User: The target is a methyltransferase type 11 domain-containing protein from the Parcubacteria group.

Target sequence: MKQVPSSYHFSKKYASIERFISYFYQVHSVYNLNPKKILFIGVGDGVVPHLLKRGGEYEVTTLDFDPGLNPDVVADIRSLPFGDKSFDLVCVFEVLEHIPYEDVNPALREIIRVSKKNVVISLPHRRTGFEIVFKFPFIRSLLKKDFLIFSIRFPIRFFGFAVSKQHYWEIDNGHTISLGKFRSDLLKNFKIIKESTPVLDFYRRFFFLEII

Starting binder: EEEEDEENLIEVIILLYKNGLLKDEVDFYIDDLSELEVKVDTKDGLKVEVYYDGKLIKKLSIDEDD

In silico complex, binder last:
Amino acid sequence: MKQVPSSYHFSKKYASIERFISYFYQVHSVYNLNPKKILFIGVGDGVVPHLLKRGGEYEVTTLDFDPGLNPDVVADIRSLPFGDKSFDLVCVFEVLEHIPYEDVNPALREIIRVSKKNVVISLPHRRTGFEIVFKFPFIRSLLKKDFLIFSIRFPIRFFGFAVSKQHYWEIDNGHTISLGKFRSDLLKNFKIIKESTPVLDFYRRFFFLEII
Amino acid sequence: EEEEDEENLIEVIILLYKNGLLKDEVDFYIDDLSELEVKVDTKDGLKVEVYYDGKLIKKLSIDEDD
């Protein structure tokens, strides 16, 4: 398993605008699914799990391979120390690229085993482009904060990206694993409810999954 | 193998917010922006229909009772 040093998660460099936007998507994926018991795999700087725990509404168990990140459970995602169907939601945010791809299916089997229903995965899917964002406030506006955000992204292709030193693979990067290959592996055991790429963030892709 | 490569397509994301909360989202890819039509109806809540090349491809909605 490839890892960054634990101290990296607490550096100013880690706290980018794109990462904070991804935290919004992580938090709202939980809100929209409204689970009771959550396994949160990949602690990072602990911001999202801490926020979810503070409300008292969710039972959050954090898991990481790195004990220096102070997870509730130190374990490897390829062998989860939990019983079958222990969690309503399993979150796997920025984790699977840290194991060899041949181990992804074994890891998915463990994730499926411990989950009752829903899994949300995020991964690097680095792209470059030009983005125009429109916000249309005041749809039915007078007393409500109802609005649309409409984003149009035009791809710009200068170079391929190198796979990060800390990753075994990235989607569509360095020709390691195609998005189609990864989707195909997911579809063996999941229904893909939706995929999302965060607005103002060209680095990440989210997969919202339901166990078949 | 070379698939239909999303890196070469225009990506369109539509987010629907109600009371400051993200309620619905679509994320899709097209190759001709001039064929995209977005229809918004606010009469019975918020409904958005997305047409591409004359075909309905996506729907988003928030009911008033949400």
């Amino acid at each position: 398993m490839k890892q960054v040093p634990s101290s990296y998660h607490f550096s100013k460099k880690y706290a980018s605008i794109e990462r904070f936007i991804s935290y919004f998507y992580q938090v709202h994926s939980v809100y929209n699914l409204n689970p009771k018991k959550i396994l949160f795999i990949g602690v990072g700087d602990g911001v999202v799990p801490h926020l979810l725990k503070r409300g008292g509404e969710y039972e959050v168990t954090t898991l990481d391979f790195d004990p220096g990140l102070n997870p509730d459970v130190v374990a490897d995602i390829r062998s989860l120390p939990f019983g079958d169907k222990s969690f309503d939601l399993v979150c796997v945010f920025e984790v699977l690229e840290h194991i060899p791809y041949e181990d992804v299916n074994p890891a998915l089997r463990e994730i499926i085993r411990v989950s009752k229903k829903n899994v949300v995965i995020s991964l690097p899917h680095r792209r470059t482009g030009f983005e125009i964002v429109f916000k249309f406030p005041f749809i039915r506006s007078l007393l409500k904060k109802d609005f649309l955000i409409f984003s149009i992204r035009f791809p710009i292709r200068f170079f391929g990206f190198a796979v990060s030193k800390q990753h075994y693979w990235e989607i569509d990067n360095g020709h390691t694993i195609s998005l189609g290959k990864f989707r195909s592996d997911l579809l063996k055991n999941f229904k893909i409810i939706k995929e999302s790429t965060p607005v103002l963030d060209f680095y990440r892709r989210f997969f919202f999954l339901e166990i078949i | 193998e070379e698939e239909e490569d999303e890196e070469n397509l225009i990506e369109v994301i539509i987010l629907l917010y109600k009371n400051g909360l993200l309620k619905d989202e679509v994320d899709f890819y097209i190759d001709d922006l001039s064929e995209l039509e977005v229809k918004v109806d606010t009469k019975d809540g918020l409904k958005v229909e997305v047409y591409y090349d004359g075909k309905l491809i996506k729907k988003l909605s928030i009911d008033e009772d949400d």

Expert: All structures and binding effects discussed here are predictions, not measurements.

User: What does Val12→Ala/Leu33→Ile do to the binder?

Expert: This candidate is predicted to bind much worse, with no reliable pose. Val12 originally rests against the target's Phe150, and Leu33 against its Ile152 and Phe154. Shrinking one side chain and reshaping the other may loosen this hydrophobic packing. The starting design remains the template, the best so far.

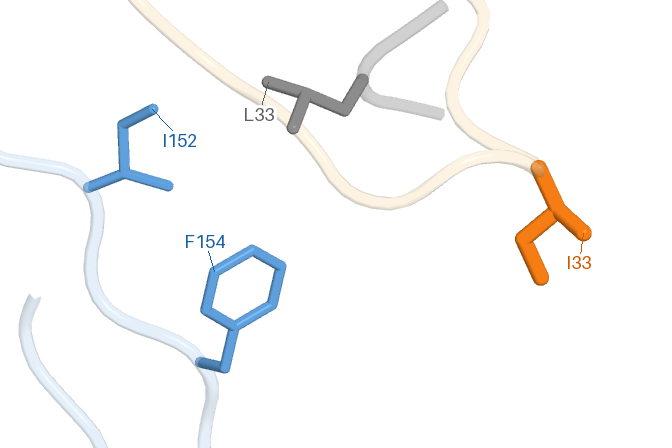
Leu33→Ile near target Ile152 and Phe154, overlaid on the template's pose, with the old side chain gray, the new orange and target residues blue. These views use one predicted model apiece and draw its polar contacts as dashes; the text goes by what most predictions agree on, which may be fewer bonds.

User: What about Leu21→Phe/Leu22→Phe in the second strand?

Expert: It is predicted to bind much worse and cannot be placed confidently. The leucines contact the target helix at His28 and Phe24, respectively. The rings may crowd that surface, though either swap could be responsible.

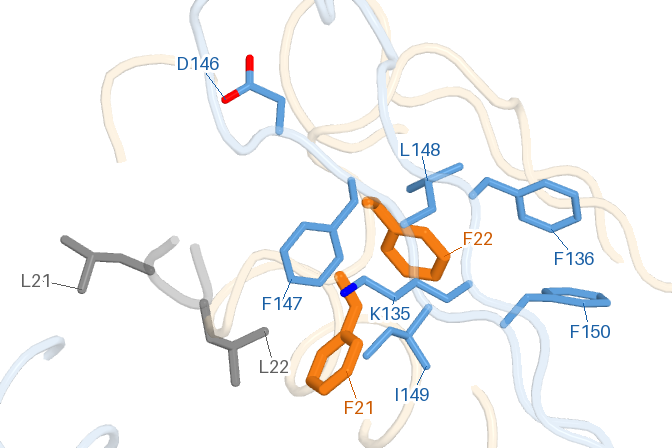
Leu21→Phe/Leu22→Phe overlaid on the template's pose, with target Asp146 through Phe150.

User: And Leu22→Gln/Val38→Lys?

Expert: Predicted binding is worse, and the pose is uncertain. Leu22 covers target Phe24, while Val38, in the third strand, covers target Phe150. Polar replacements probably suit these aromatic partners poorly.

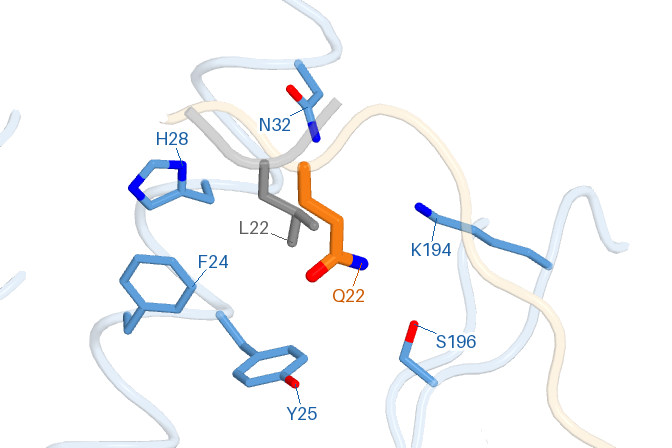
Leu22→Gln with target Phe24, Tyr25 and His28.

User: How does Asp27→Thr/Leu60→Ala fare?

Expert: It is predicted to bind better and becomes the template. Asp27, in the second strand, hydrogen-bonds to target Thr197, whereas Thr27 has no lasting partner. Position 60, in the fifth strand, has none before or after. The binder also loses Lys18's packing on target Asp146 and Glu64's salt bridge to target Arg140. The contacts don't explain the gain, and neither swap can be credited alone.

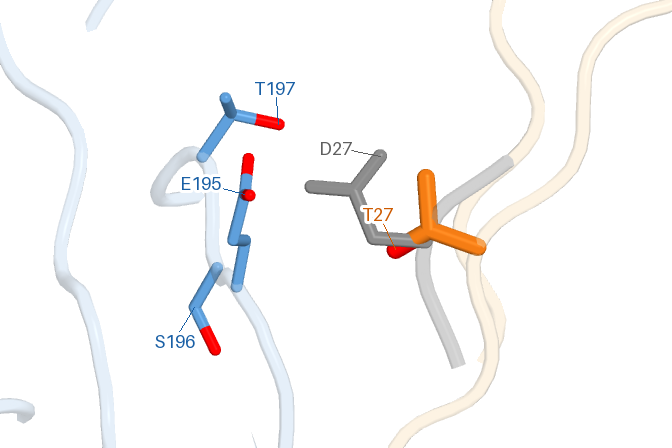
Asp27→Thr beside target Glu195, Ser196 and Thr197.

User: What happens with Val12→Ile in the first strand?

Expert: The candidate is predicted to bind worse, although isoleucine keeps the contact with target Phe150 and also reaches Ile152. Valine may already fill the available space, so more contact need not mean a better fit.

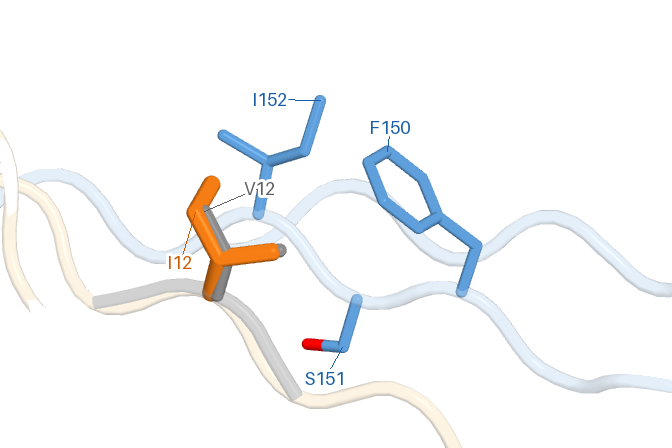
Val12→Ile with target Phe150, Ser151 and Ile152.

User: And Leu16→Val/Leu21→Asp?

Expert: This pair is also predicted to bind worse. Val16 still meets target Leu148, but Asp21 gives up leucine's packing on target His28. That loss could matter, as could the shorter reach at 16.

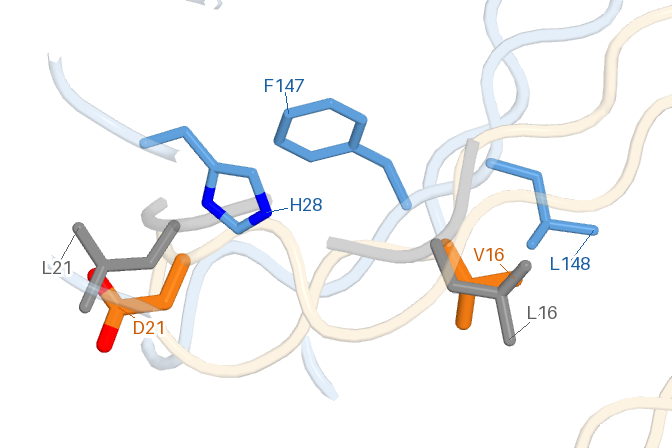
Leu16→Val/Leu21→Asp with target His28, Phe147 and Leu148.

User: What does Val48→Ala do in the fourth strand?

Expert: Alone, it makes predicted binding much worse, leaving no dependable pose. Val48 packs against target Leu148. Removing two methyl groups probably leaves a gap there or weakens the binder's own core.

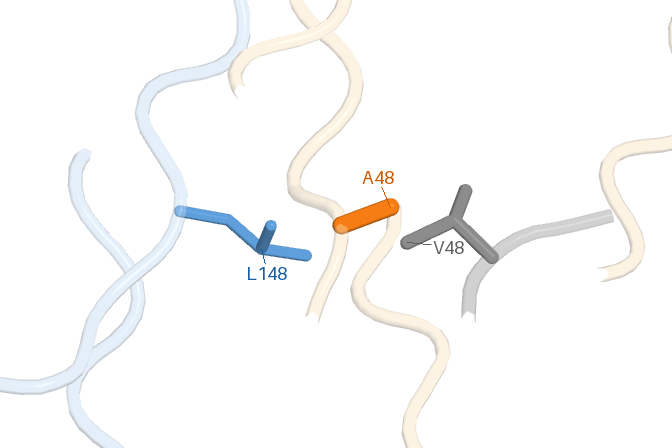
Val48→Ala overlaid on the template's pose, with target Leu148.

User: How about the loop swap Asp44→Lys?

Expert: It is predicted to bind about the same. Neither side chain steadily contacts the target, which probably explains why reversing the charge matters little. The template stays.

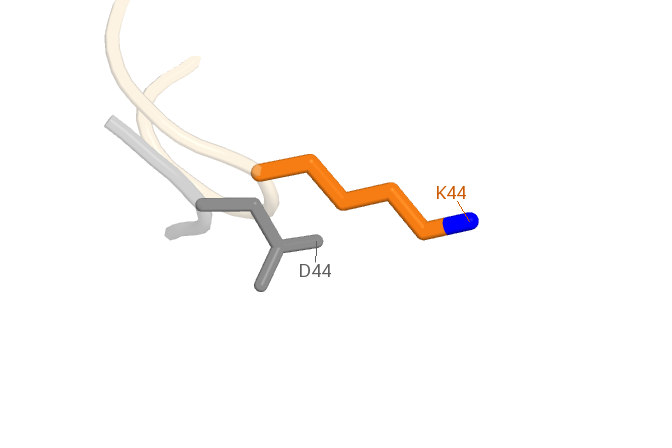
Asp44→Lys, with no target residue near enough to draw.

User: And Asn19→Gln, in the loop after the first strand?

Expert: This candidate is predicted to bind much worse and has no trustworthy pose. Asn19 hydrogen-bonds through its backbone to target Lys144 and Asp146. Glutamine has the same backbone atoms, so the explanation may be conformational: asparagine more readily adopts the angles of tight turns.

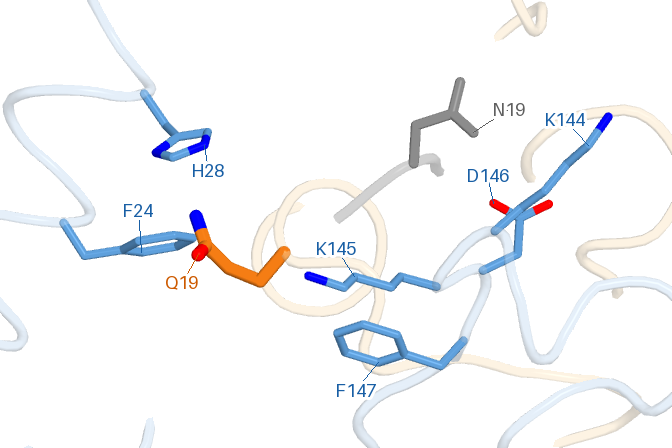
Asn19→Gln overlaid on the template's pose, with target Lys144 through Phe147.

User: What about Asn19→His/Val48→Gln?

Expert: Again, the prediction is much worse binding, without a credible pose. Histidine may disturb the turn that meets target Lys144 and Asp146, while glutamine puts a polar group where valine packs on target Leu148. Both positions are sensitive individually, so either could account for it.

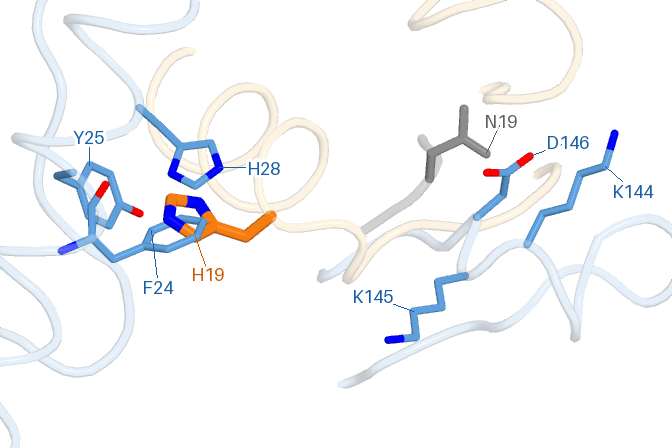
Asn19→His overlaid on the template's pose, with target Lys144, Lys145 and Asp146.

User: What comes of Lys23→Gln in the second strand?

Expert: Predicted binding is essentially unchanged. Lys23 only grazes target Asn32, and Gln23 has no steady partner. Elsewhere, the binder's Val40 gains packing on target Ile139, while Gly20 and Thr42 lose backbone hydrogen bonds, among other shifts. The swap is not kept.

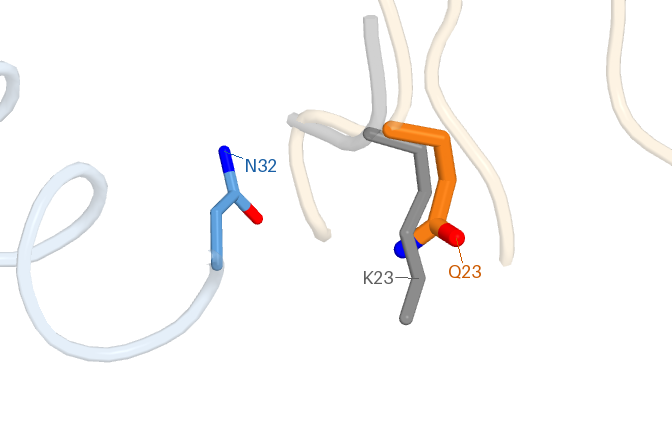
Lys23→Gln near target Asn32.

User: And Leu15→Val/Leu33→Lys?

Expert: It is predicted to bind much worse, with an unreliable pose. Leu15, in the first strand, pairs its backbone with target Ile149 and packs on Ile149 and Val199. Valine may reach too short a distance, or Lys33 may bring an unwelcome charge to the target's Ile152 and Phe154.

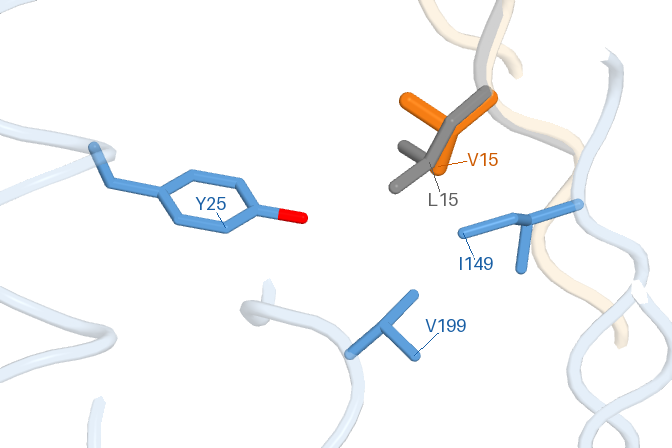
Leu15→Val with target Tyr25, Ile149 and Val199.

User: What does Leu21→Phe do by itself?

Expert: The candidate is predicted to bind about as well as the template, which stays. Phenylalanine packs on target His28 as leucine does, though the binder's Thr42 loses its hydrogen bond to target Arg140. This suggests that the earlier double-phenylalanine result comes from Leu22→Phe or the combination, although the template has since changed.

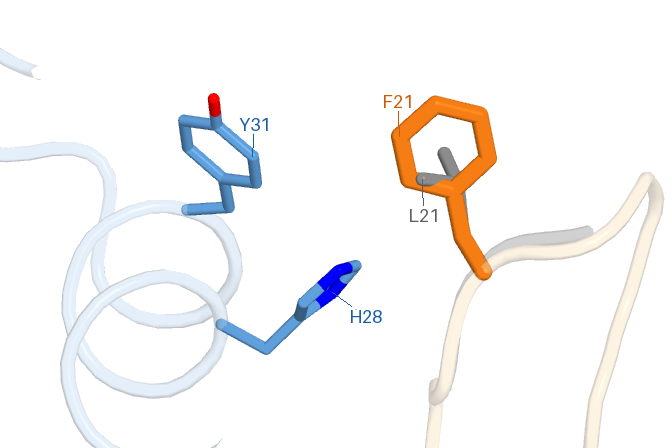
Leu21→Phe with target His28 and Tyr31.

User: How does the loop swap Lys43→Glu fare?

Expert: It makes no real difference to predicted binding and is not kept. Glutamate could in principle attract target Arg140, but like lysine it merely brushes that residue.

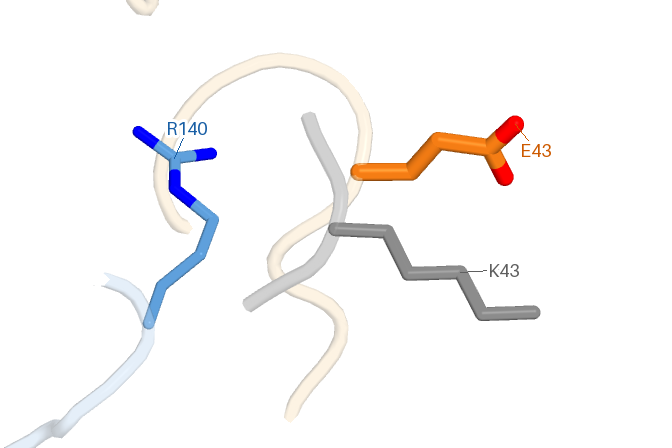
Lys43→Glu near target Arg140.

User: What about Leu15→Glu?

Expert: This one is predicted to bind better and becomes the template. Glu15 gives up leucine's packing on target Ile149 but keeps the backbone pairing and the Val199 contact. It also packs against and hydrogen-bonds to target Tyr25. Glutamate plausibly suits this spot because its carbon stem packs while its tip accepts a hydrogen bond. Nearby, the binder's Leu22 gains contact with Tyr25, and its Glu25 forms a salt bridge with target Lys194.

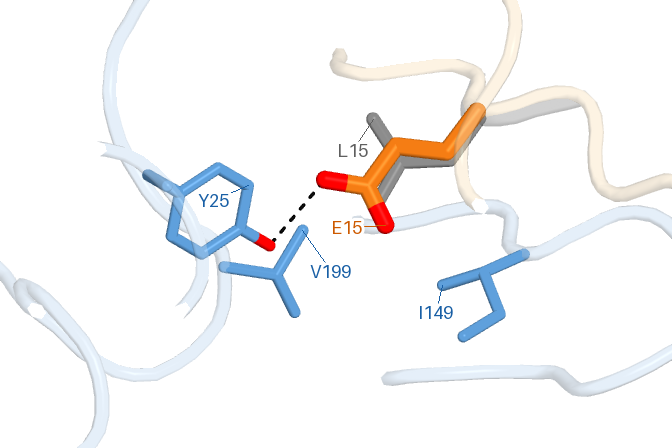
Leu15→Glu with target Tyr25, Ile149 and Val199.

User: And Lys18→His/Asp24→Tyr?

Expert: The pair is predicted to bind worse. His18 keeps lysine's packing on target Asp146 and adds a hydrogen bond, but Tyr24 forfeits aspartate's salt bridge to target Lys194. The binder's Leu33 and Leu46 also lose packing on target Phe154 and Leu148, respectively. These losses may outweigh the new bond.

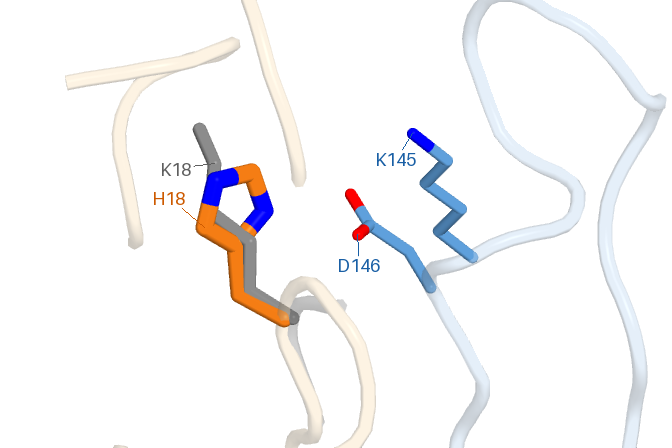
Lys18→His with target Lys145 and Asp146.

User: Which design is best overall?

Expert: The one carrying Leu15→Glu/Asp27→Thr/Leu60→Ala. It is predicted to bind much better than the start, with a confidently modelled interface.

Final binder: EEEEDEENLIEVIIELYKNGLLKDEVTFYIDDLSELEVKVDTKDGLKVEVYYDGKLIKKASIDEDD

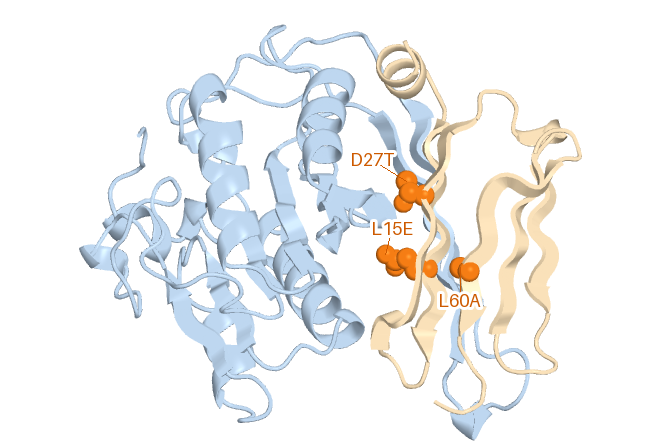
The final complex, with the target pale blue, the binder pale orange and changed side chains as orange spheres.

User: What does this target want from a binder?

Expert: The predictions favor strand pairing, with the backbone of binder residues 11, 13, 15 and 17 bonded to target Arg153, Ser151, Ile149 and Phe147, followed by a loop that keeps Asn19.

They also favor well-fitted hydrophobic side chains along that target strand: Leu16 and Val48 on Leu148, Ile14 and Val38 on Phe150, and Leu33 on Ile152 and Phe154. Against the target helix, position 21 accepts leucine or phenylalanine, while 22 seems safest as leucine. Several of these preferences rest on paired swaps or contacts alone.

Acidic binder residues suit the polar partners: Glu15 meets target Tyr25, Asp24 and Glu25 meet Lys194, and the unvaried Glu6 and Glu11 meet arginines. Positions 23, 43 and 44 tolerate the charge changes tried.

The predictions argue against replacing Asn19, shrinking Val48, enlarging Val12, or putting polar groups against the target's Phe24, Leu148, Phe150 and Phe154.